The target is a HalOD1 output domain-containing protein from an unclassified Halomarina, possibly just one domain of it. The binding site spans a stretch of strand, neighbouring helices and their loops.

Target sequence: MYAEDQDEFVLRYDVEPGVRISTAVAEATAIASRSAVSDLPPLTEAVDPDALDALSEAVGFGSFSFSYNGYQVTIDGVDAVILTRGDADGGIPG

The binder is an antibody Fv, starting as: VH: QVQLQQSGPGLVKPSQTLSLTCAISGDSVTNNRYTWNWIRQSPSRGLEWLGRIIYGRIELNDYALSVKSRITINPDTSKNQFSLQLNSVTPEDTAVYYCARSDIDASFAFDIWGQGTLVTVSS VL: DIQMTQSPSSLSASVGDRVTITCRASQTVSTKLAWYQQKPGKAPKLLIYAASTLQSGVPSRFSGSGSGTDFTLTISSLQPEDFATYYCQQSKDSYTFGQGTKVEIK

The predicted pose of the binder on its target:
């Protein structure tokens, strides 16, 4: 009998047209961690925010993932920011 | 003016499911400025947060570790409500249950509370 | 879990007194600390959030201070409507509440 290793779903943020992906990442992360956006670590320590925002214009990308503030952040096309956390290793940052 | 109105049975037998509903007036369950919470209070445990949801353009379910295996909180957008289900209850789950709104812009503090519902778990 | 311990558990005071209630967290909670007032048979009422920010509509005789692990609620001049139980609450990791401080008339 295999144990299933799954990152725990934390939050989905549906990105509306005109909203920068970097802004959505910051807002999603702040809500999940009960933090003000201004209290988060600089996003530039995890990813280039301009490169992240440019993904909305990239043809054919599927998804992109990185670690930020104790979450695994996944960008699913231009539609959503998904936050997950590993149950065994996870903590609530912030 | 925003108000939270609770409903549900006040007596539940051990091993059954506790079910409560919180109706929202003056705001929407899909307003992503707010999280929608359940909190309970008993003489032995005091005030105890159980979980929160956001629903709409942002979706989050976040449950207290102590009840995580037994709890579900769901929105009902058509009735502008959210619910609590707590499975497999014991007498230790006897408490006054509150629904509460948390304001993201007020450091996630609980600024609006329902009236409270006493739920007794006994045979 | 972050445990919140209030002191004192109860106190007796007269109208006009300065009242101080303390709350200690078992780990740092930064400024993620709120204070509530509860009267018998009623839900808690938010007084202060972010350790020191007064909620709209709350009288200015209430004030909060502290950061990290040690926090204080002060009522500068106690009024008859202030006899209640007061709770602190952290929001850094989950939510946990203090056990309460009952303020009684002397």
């Amino acid at each position: 009998m295999y144990a299933e290793d799954q990152d725990e779903f934390v939050l989905r943020y549906d990105v509306e047209p005109g909203v920068r992906i970097s802004t959505a990442v910051a807002e999603a992360t702040a809500i999940a961690s009960r933090s003000a956006v201004s209290d988060l670590p600089p996003l530039t320590e995890a990813v280039d925010p301009d490169a992240l925002d440019a993904l909305s214009e990239a043809v054919g990308f599927g998804s992109f993932s990185f670690s930020y503030n104790g979450y695994q952040v996944t960008i699913d096309g231009v539609d959503a920011v998904i936050l997950t956390r590993g149950d065994a290793d996870g903590g609530i940052p912030g | 003016q925003v108000q939270l109105q609770q409903s549900g049975p006040g007596l539940v037998k051990p091993s059954q499911t506790l079910s409560l509903t919180c109706a929202i007036s003056g705001d929407s369950v899909t307003n992503n400025r707010y999280t929608w919470n359940w909190i309970r209070q008993s003489p032995s445990r005091g005030l105890e947060w159980l979980g929160r949801i956001i629903y709409g353009r942002i979706e989050l379910n976040d449950y207290a570790l102590s009840v995580k295996s037994r709890i579900t909180i769901n929105p009902d957008t058509s009735k502008n409500q959210f619910s609590l289900q707590l499975n497999s209850v014991t007498p230790e789950d006897t408490a006054v249950y509150y629904c509460a709104r948390s304001d993201i812009d007020a450091s996630f503090a609980f600024d609006i509370w329902g009236q409270g519902t006493l739920v007794t778990v006994s045979s | 879990d972050i445990q919140m311990t209030q002191s004192p558990s109860s106190l007796s005071a007269s109208v006009g007194d300065r009242v101080t209630i303390t709350c200690r967290a078992s780990q740092t909670v930064s400024t993620k600390l709120a204070w509530y007032q509860q009267k018998p048979g009623k839900a808690p009422k938010l007084l202060i959030y972010a350790a020191s920010t007064l909620q709209s509509g709350v009288p200015s005789r209430f004030s909060g201070s502290g950061s990290g692990t040690d926090f204080t609620l002060t009522i500068s001049s106690l009024q008859p409507e202030d006899f209640a139980t007061y709770y602190c609450q952290q929001s850094k990791d989950s939510y946990t509440f203090g056990q309460g401080t009952k303020v009684e008339i002397k």

Binder residues are marked heavy or light and numbered sequentially along each chain; all others belong to the target. Heavy CDR-H2 starts out along the target strand from L11 to D14, while CDR-H3 and the light chain meet I31 through S35. Every structure and binding outcome here comes from computer modelling, not measurement. Each variant is compared with the parent sequence, the best design up to that point.

## Variant 1

Does light S94L give the target a stronger partner?

Prediction: No, a far weaker one, and the parent stays. The CDR-L3 serine only grazes R34, yet with leucine the complex cannot be modelled reliably. A bulky, greasy side chain may be unwelcome beside that charged arginine.

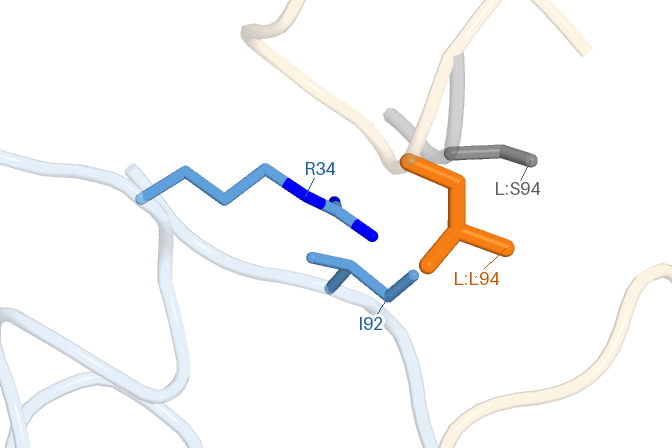
Light S94L overlaid on the parent's pose near R34 and I92, with the old side chain gray, the new one orange and target residues blue. In every panel, a dashed line is a polar contact in that particular model; the text follows the consensus of the predictions, so the two can differ.

## Variant 2

Should heavy S107G go into affinity maturation?

Prediction: Yes; it seems to boost binding and joins the parent sequence. Neither residue touches the target consistently, so contacts do not explain the gain. Glycine might let CDR-H3 settle more comfortably.

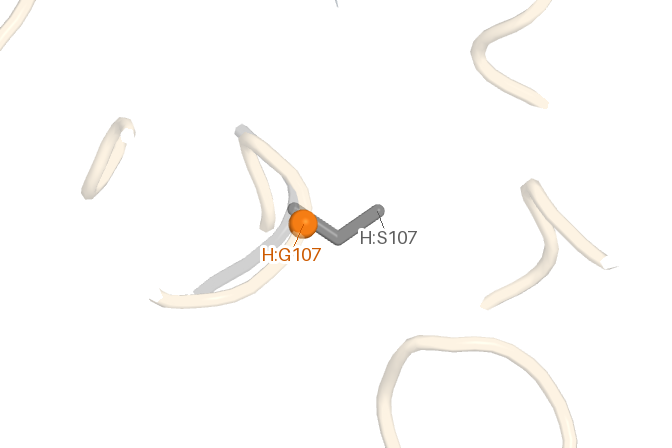
Heavy S107G, with no target residue near enough to draw.

## Variant 3

How do heavy R57Y and light S91D look for binding?

Prediction: Poor; modelled binding deteriorates, so both are dropped. The CDR-H2 tyrosine keeps the backbone hydrogen bond with D14 and rests against Y13 and E16, but cannot reproduce arginine's salt bridge to E16. Light position 91 also loses its backbone hydrogen bond to R34. Either loss could matter.

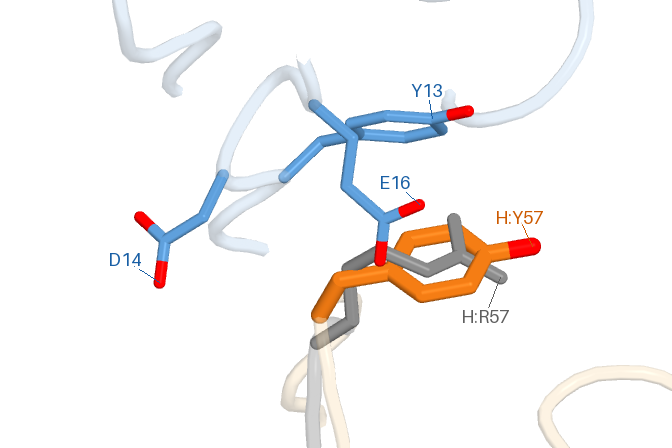
Heavy R57Y beside Y13, D14 and E16.

## Variant 4

Are heavy I58F and heavy L60F tolerated without loss of affinity?

Prediction: No, predicted affinity falls sharply, and neither is kept. In the parent, both CDR-H2 residues lie against L11, and heavy I58 also meets Y13. The variant finds no dependable docking position, perhaps because the rings crowd the strand.

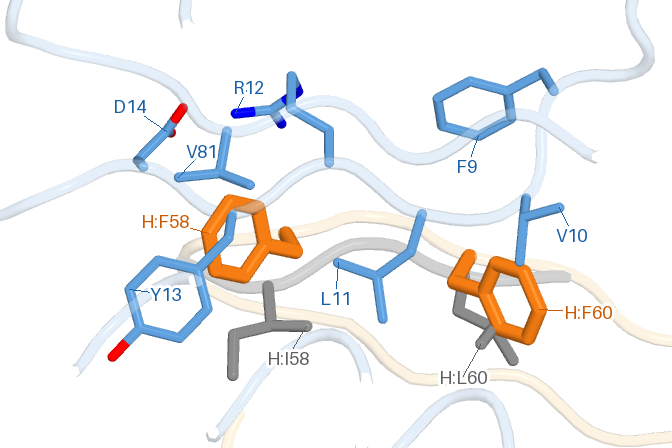
Heavy I58F and L60F overlaid on the parent's pose, near L11 and Y13.

## Variant 5

Do heavy F108N and light S91V make a stronger partner?

Prediction: No, a much weaker one; the parent stands. Heavy F108 in CDR-H3 covers I31, R34 and S35, and light S91 makes a backbone hydrogen bond to R34. The variant's placement is uncertain. Losing the broad aromatic surface is a plausible cause, though the valine may contribute.

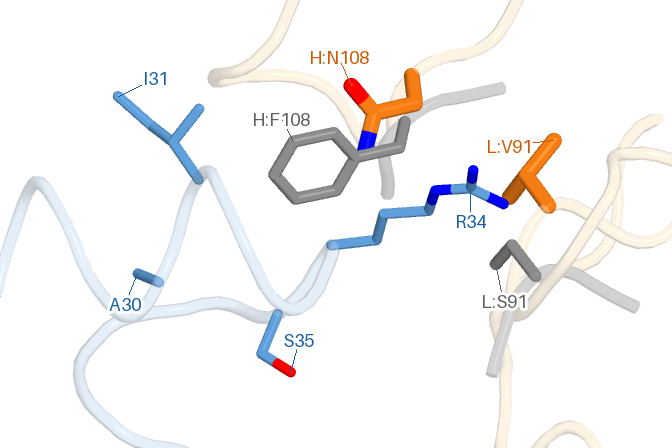
Heavy F108N and light S91V near A30, I31, R34 and S35.

## Variant 6

Should heavy R57D and heavy L60N go forward?

Prediction: No; they seem to undermine binding severely. No reliable complex emerges. Aspartate puts a negative charge where arginine paired with E16, and asparagine puts a polar group where leucine met L11. Both are likely mismatches.

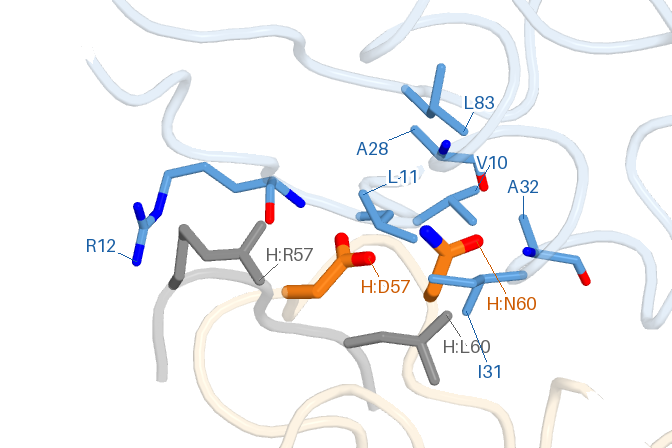
Heavy R57D and L60N overlaid on the parent's pose, near V10, L11, R12 and I31.

## Variant 7

What is the outlook for heavy N32S with light K32N?

Prediction: Promising; computed binding improves, and both enter the parent sequence. Heavy position 32, in CDR-H1, has no lasting target contact before or after. In CDR-L1, asparagine gives up lysine's hydrogen bonds to S33, R34 and S35. Light S91 and S94 lose backbone bonds to R34 too, while the framework residue heavy W49 comes to rest against it. These shifts do not clearly explain the gain, but the lysine's bonds appear dispensable.

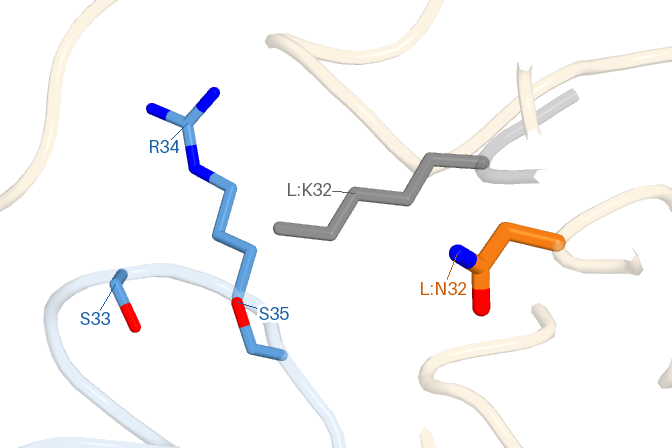
Light K32N near S33, R34 and S35.

## Variant 8

Does affinity survive heavy G56E and heavy L60R?

Prediction: No, much is expected to be lost, so both are discarded. Heavy G56 in CDR-H2 hydrogen-bonds to R12 through its backbone, and heavy L60 meets L11. The variant has no trustworthy binding geometry. Glutamate may distort the loop, or arginine's charge may suit the nonpolar patch badly.

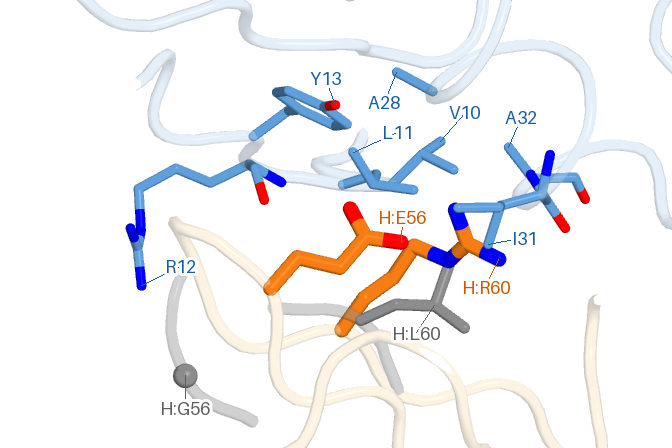
Heavy L60R and G56E overlaid on the parent's pose, near L11, R12 and Y13.

## Variant 9

Would heavy G56H and light Y95R offer the target a stronger partner?

Prediction: No, a far weaker one, leaving the parent unchanged. The model cannot place this variant with confidence. Histidine adds bulk where glycine bonds to R12, and in CDR-L3 a tyrosine lying against R34 becomes a positive charge that could repel it.

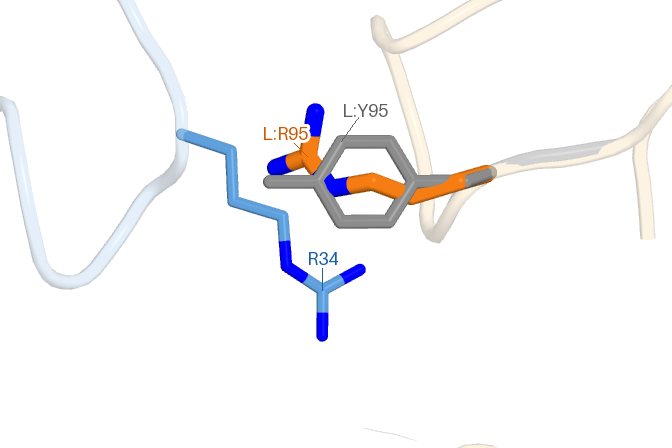
Light Y95R overlaid on the parent's pose beside R34.

## Variant 10

Do heavy L60I and light S94I belong in the next design?

Prediction: No; they seem to damage binding badly. The parent's contact with L11 and faint touch on R34 give way to an unresolved complex. Isoleucine branches closer to the backbone than leucine and may fit differently, but light position 94 has already fared badly with a greasy residue.

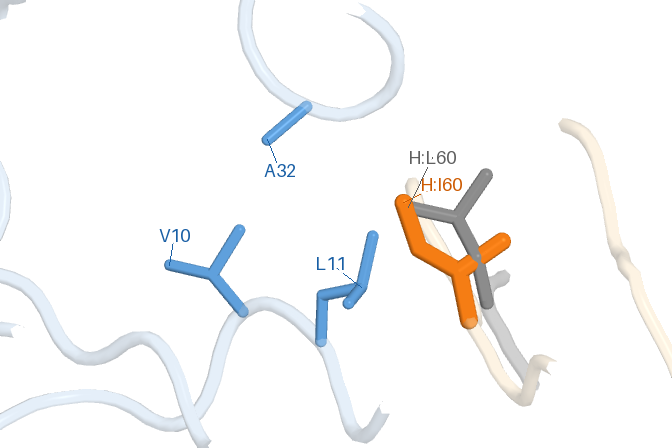
Heavy L60I near V10, L11 and A32.

## Variant 11

How do heavy R33K and heavy I104Y look?

Prediction: Promising; modelled binding improves, and both are carried forward. Heavy position 33, in CDR-H1, makes no regular target contact either way. In CDR-H3, isoleucine reached only I31, whereas tyrosine keeps that contact, lies against E27 and hydrogen-bonds to it. This probably drives the gain, despite heavy D105 now sitting near the like-charged E27, although the tyrosine is not tested alone.

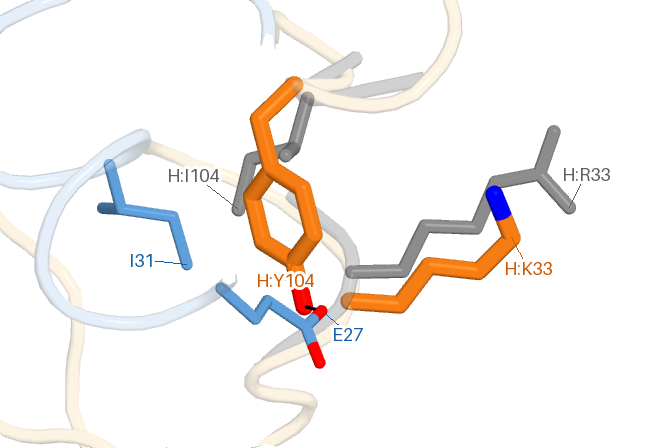
Heavy I104Y and R33K, with target E27 and I31.

## Variant 12

Is light S94D tolerated?

Prediction: Yes, with predicted affinity about unchanged, so the parent keeps serine. Aspartate turns a glancing contact with R34 into a salt bridge. The cost of stripping water from the charges may cancel the benefit.

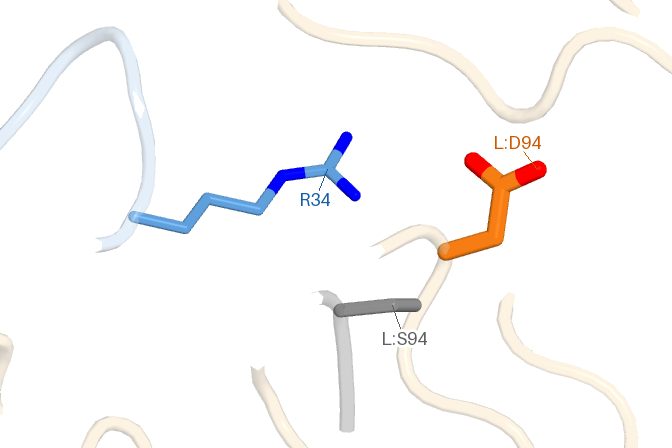
Light S94D beside R34.

## Variant 13

Is the binder a stronger partner with heavy L60I and light N32I?

Prediction: No, a much weaker one, and neither stays. Heavy L60 meets L11 and light N32 just brushes D39, but the variant has no convincing docked arrangement. A second setback involving heavy L60I suggests that shape matters there, though a nonpolar residue near D39 could also hurt.

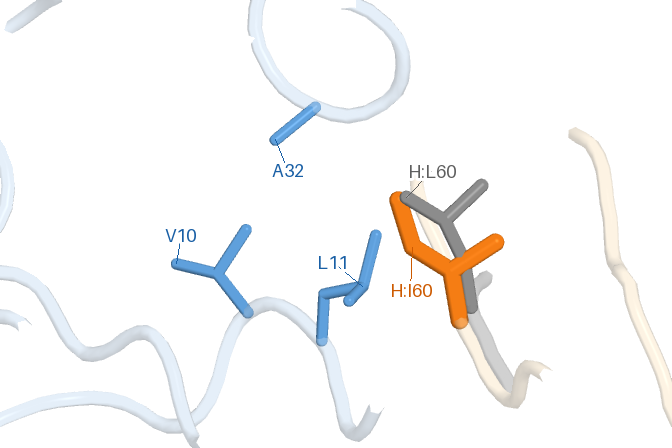
Heavy L60I with V10, L11 and A32.

## Variant 14

Should heavy L60F and light S91T go into affinity maturation?

Prediction: No; they seem to weaken binding greatly. Phenylalanine reaches beyond L11 to V10, I31 and A32, while threonine loses serine's slight touch on R34. Elsewhere, heavy R52 stops resting on R34, heavy F108 leaves S35, and heavy K68 nears the like-charged R85. The larger ring may gain its contacts by pushing the interface out of register.

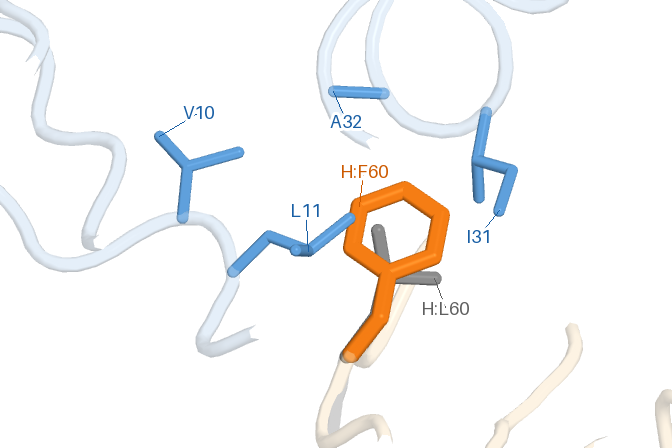
Heavy L60F among V10, L11, I31 and A32.

## Variant 15

What is the outlook for heavy R52Q and heavy R57A?

Prediction: Poor; computed binding declines, and both CDR-H2 arginines stay. Glutamine removes a like charge near R34, but also the packing there and the hydrogen bond to I31's backbone. Alanine keeps the backbone bond with D14 while losing the Y13 hydrogen bond and E16 salt bridge. New bonds from light S91 and K92 around R34 and S35 apparently fail to compensate.

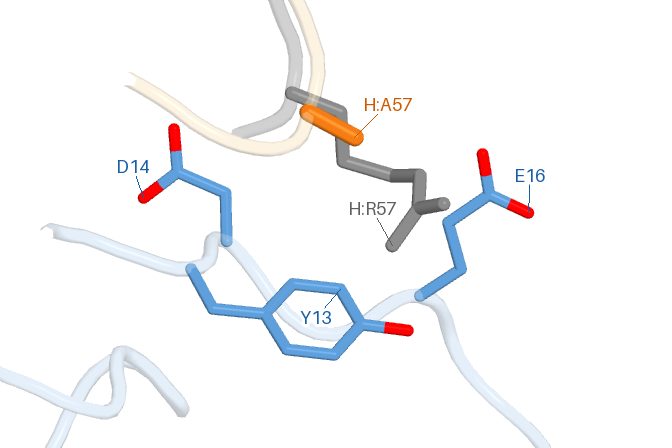
Heavy R57A near Y13, D14 and E16.

## Variant 16

Are heavy Y104F and light Y95R tolerated without loss of affinity?

Prediction: No, the expected loss is large, and both tyrosines stay. Phenylalanine still meets I31 but, lacking the hydroxyl, loses its hold on E27. Arginine hardly touches R34, where light Y95 packed, and heavy R52 loses its packing there too. The two substitutions' effects cannot be separated.

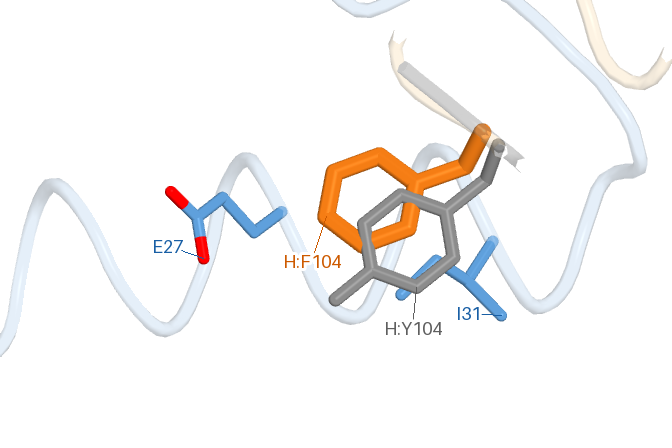
Heavy Y104F beside E27 and I31.

## Variant 17

Do heavy L60P and light S94G give the target a stronger partner?

Prediction: No, a far weaker one, so neither is adopted. No reliable binding mode is found. Proline replaces the leucine against L11 and could disturb the neighbouring backbone pairing of heavy E59 with R12, while glycine may loosen CDR-L3 near R34.

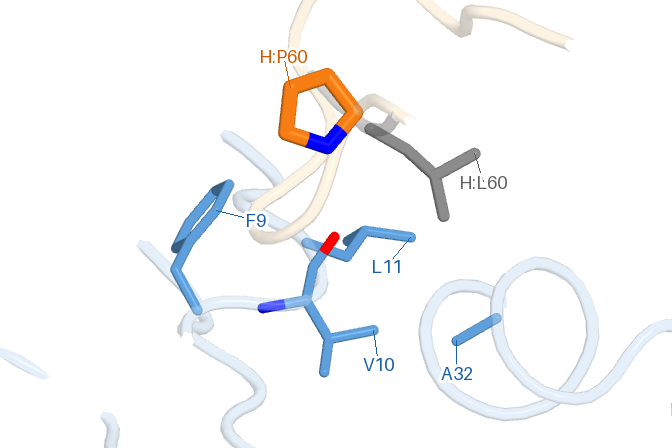
Heavy L60P overlaid on the parent's pose, near F9, V10, L11 and A32.

## What the target wants

The best design is variant 11, carrying heavy N32S, R33K, S107G and I104Y plus light K32N. It is predicted to bind far better than the start, with a confidently modelled interface.

Final sequence: VH: QVQLQQSGPGLVKPSQTLSLTCAISGDSVTNSKYTWNWIRQSPSRGLEWLGRIIYGRIELNDYALSVKSRITINPDTSKNQFSLQLNSVTPEDTAVYYCARSDYDAGFAFDIWGQGTLVTVSS VL: DIQMTQSPSSLSASVGDRVTITCRASQTVSTNLAWYQQKPGKAPKLLIYAASTLQSGVPSRFSGSGSGTDFTLTISSLQPEDFATYYCQQSKDSYTFGQGTKVEIK

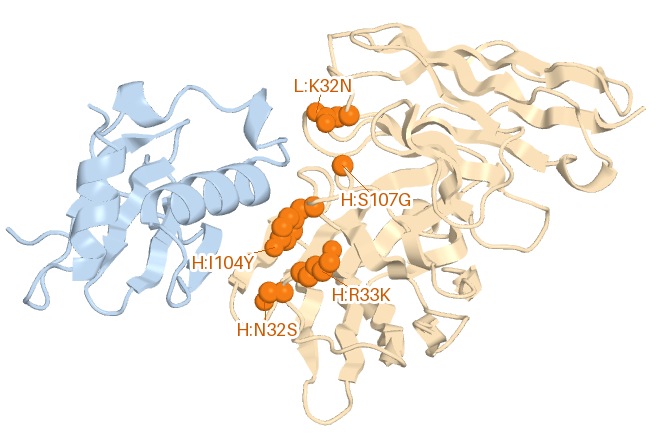
The final complex, with the target pale blue, the binder pale orange and side chains that differ from the start as orange spheres.

Along the target strand, the predictions favor keeping CDR-H2 intact: glycine at heavy 56, arginine at heavy 57 for E16, glutamate at heavy 59 for R12, and aliphatic heavy I58 and L60 against L11. Every variant replacing heavy L60 fares far worse, though each carries a second substitution.

On the helix, they favor a ring with a hydroxyl at heavy 104, reaching both I31 and E27, alongside aromatic heavy F108 and glycine at heavy 107. Target R34 is held by heavy W49, R52 and F108 and light Y95, with heavy D62 supplying the opposite charge. Light 94 accepts serine or aspartate.

The predictions argue against a greasy residue at light 94 and, less directly, against arginine at light 95 or added bulk along the strand. Extra contacts alone, even a salt bridge, do not guarantee better predicted binding.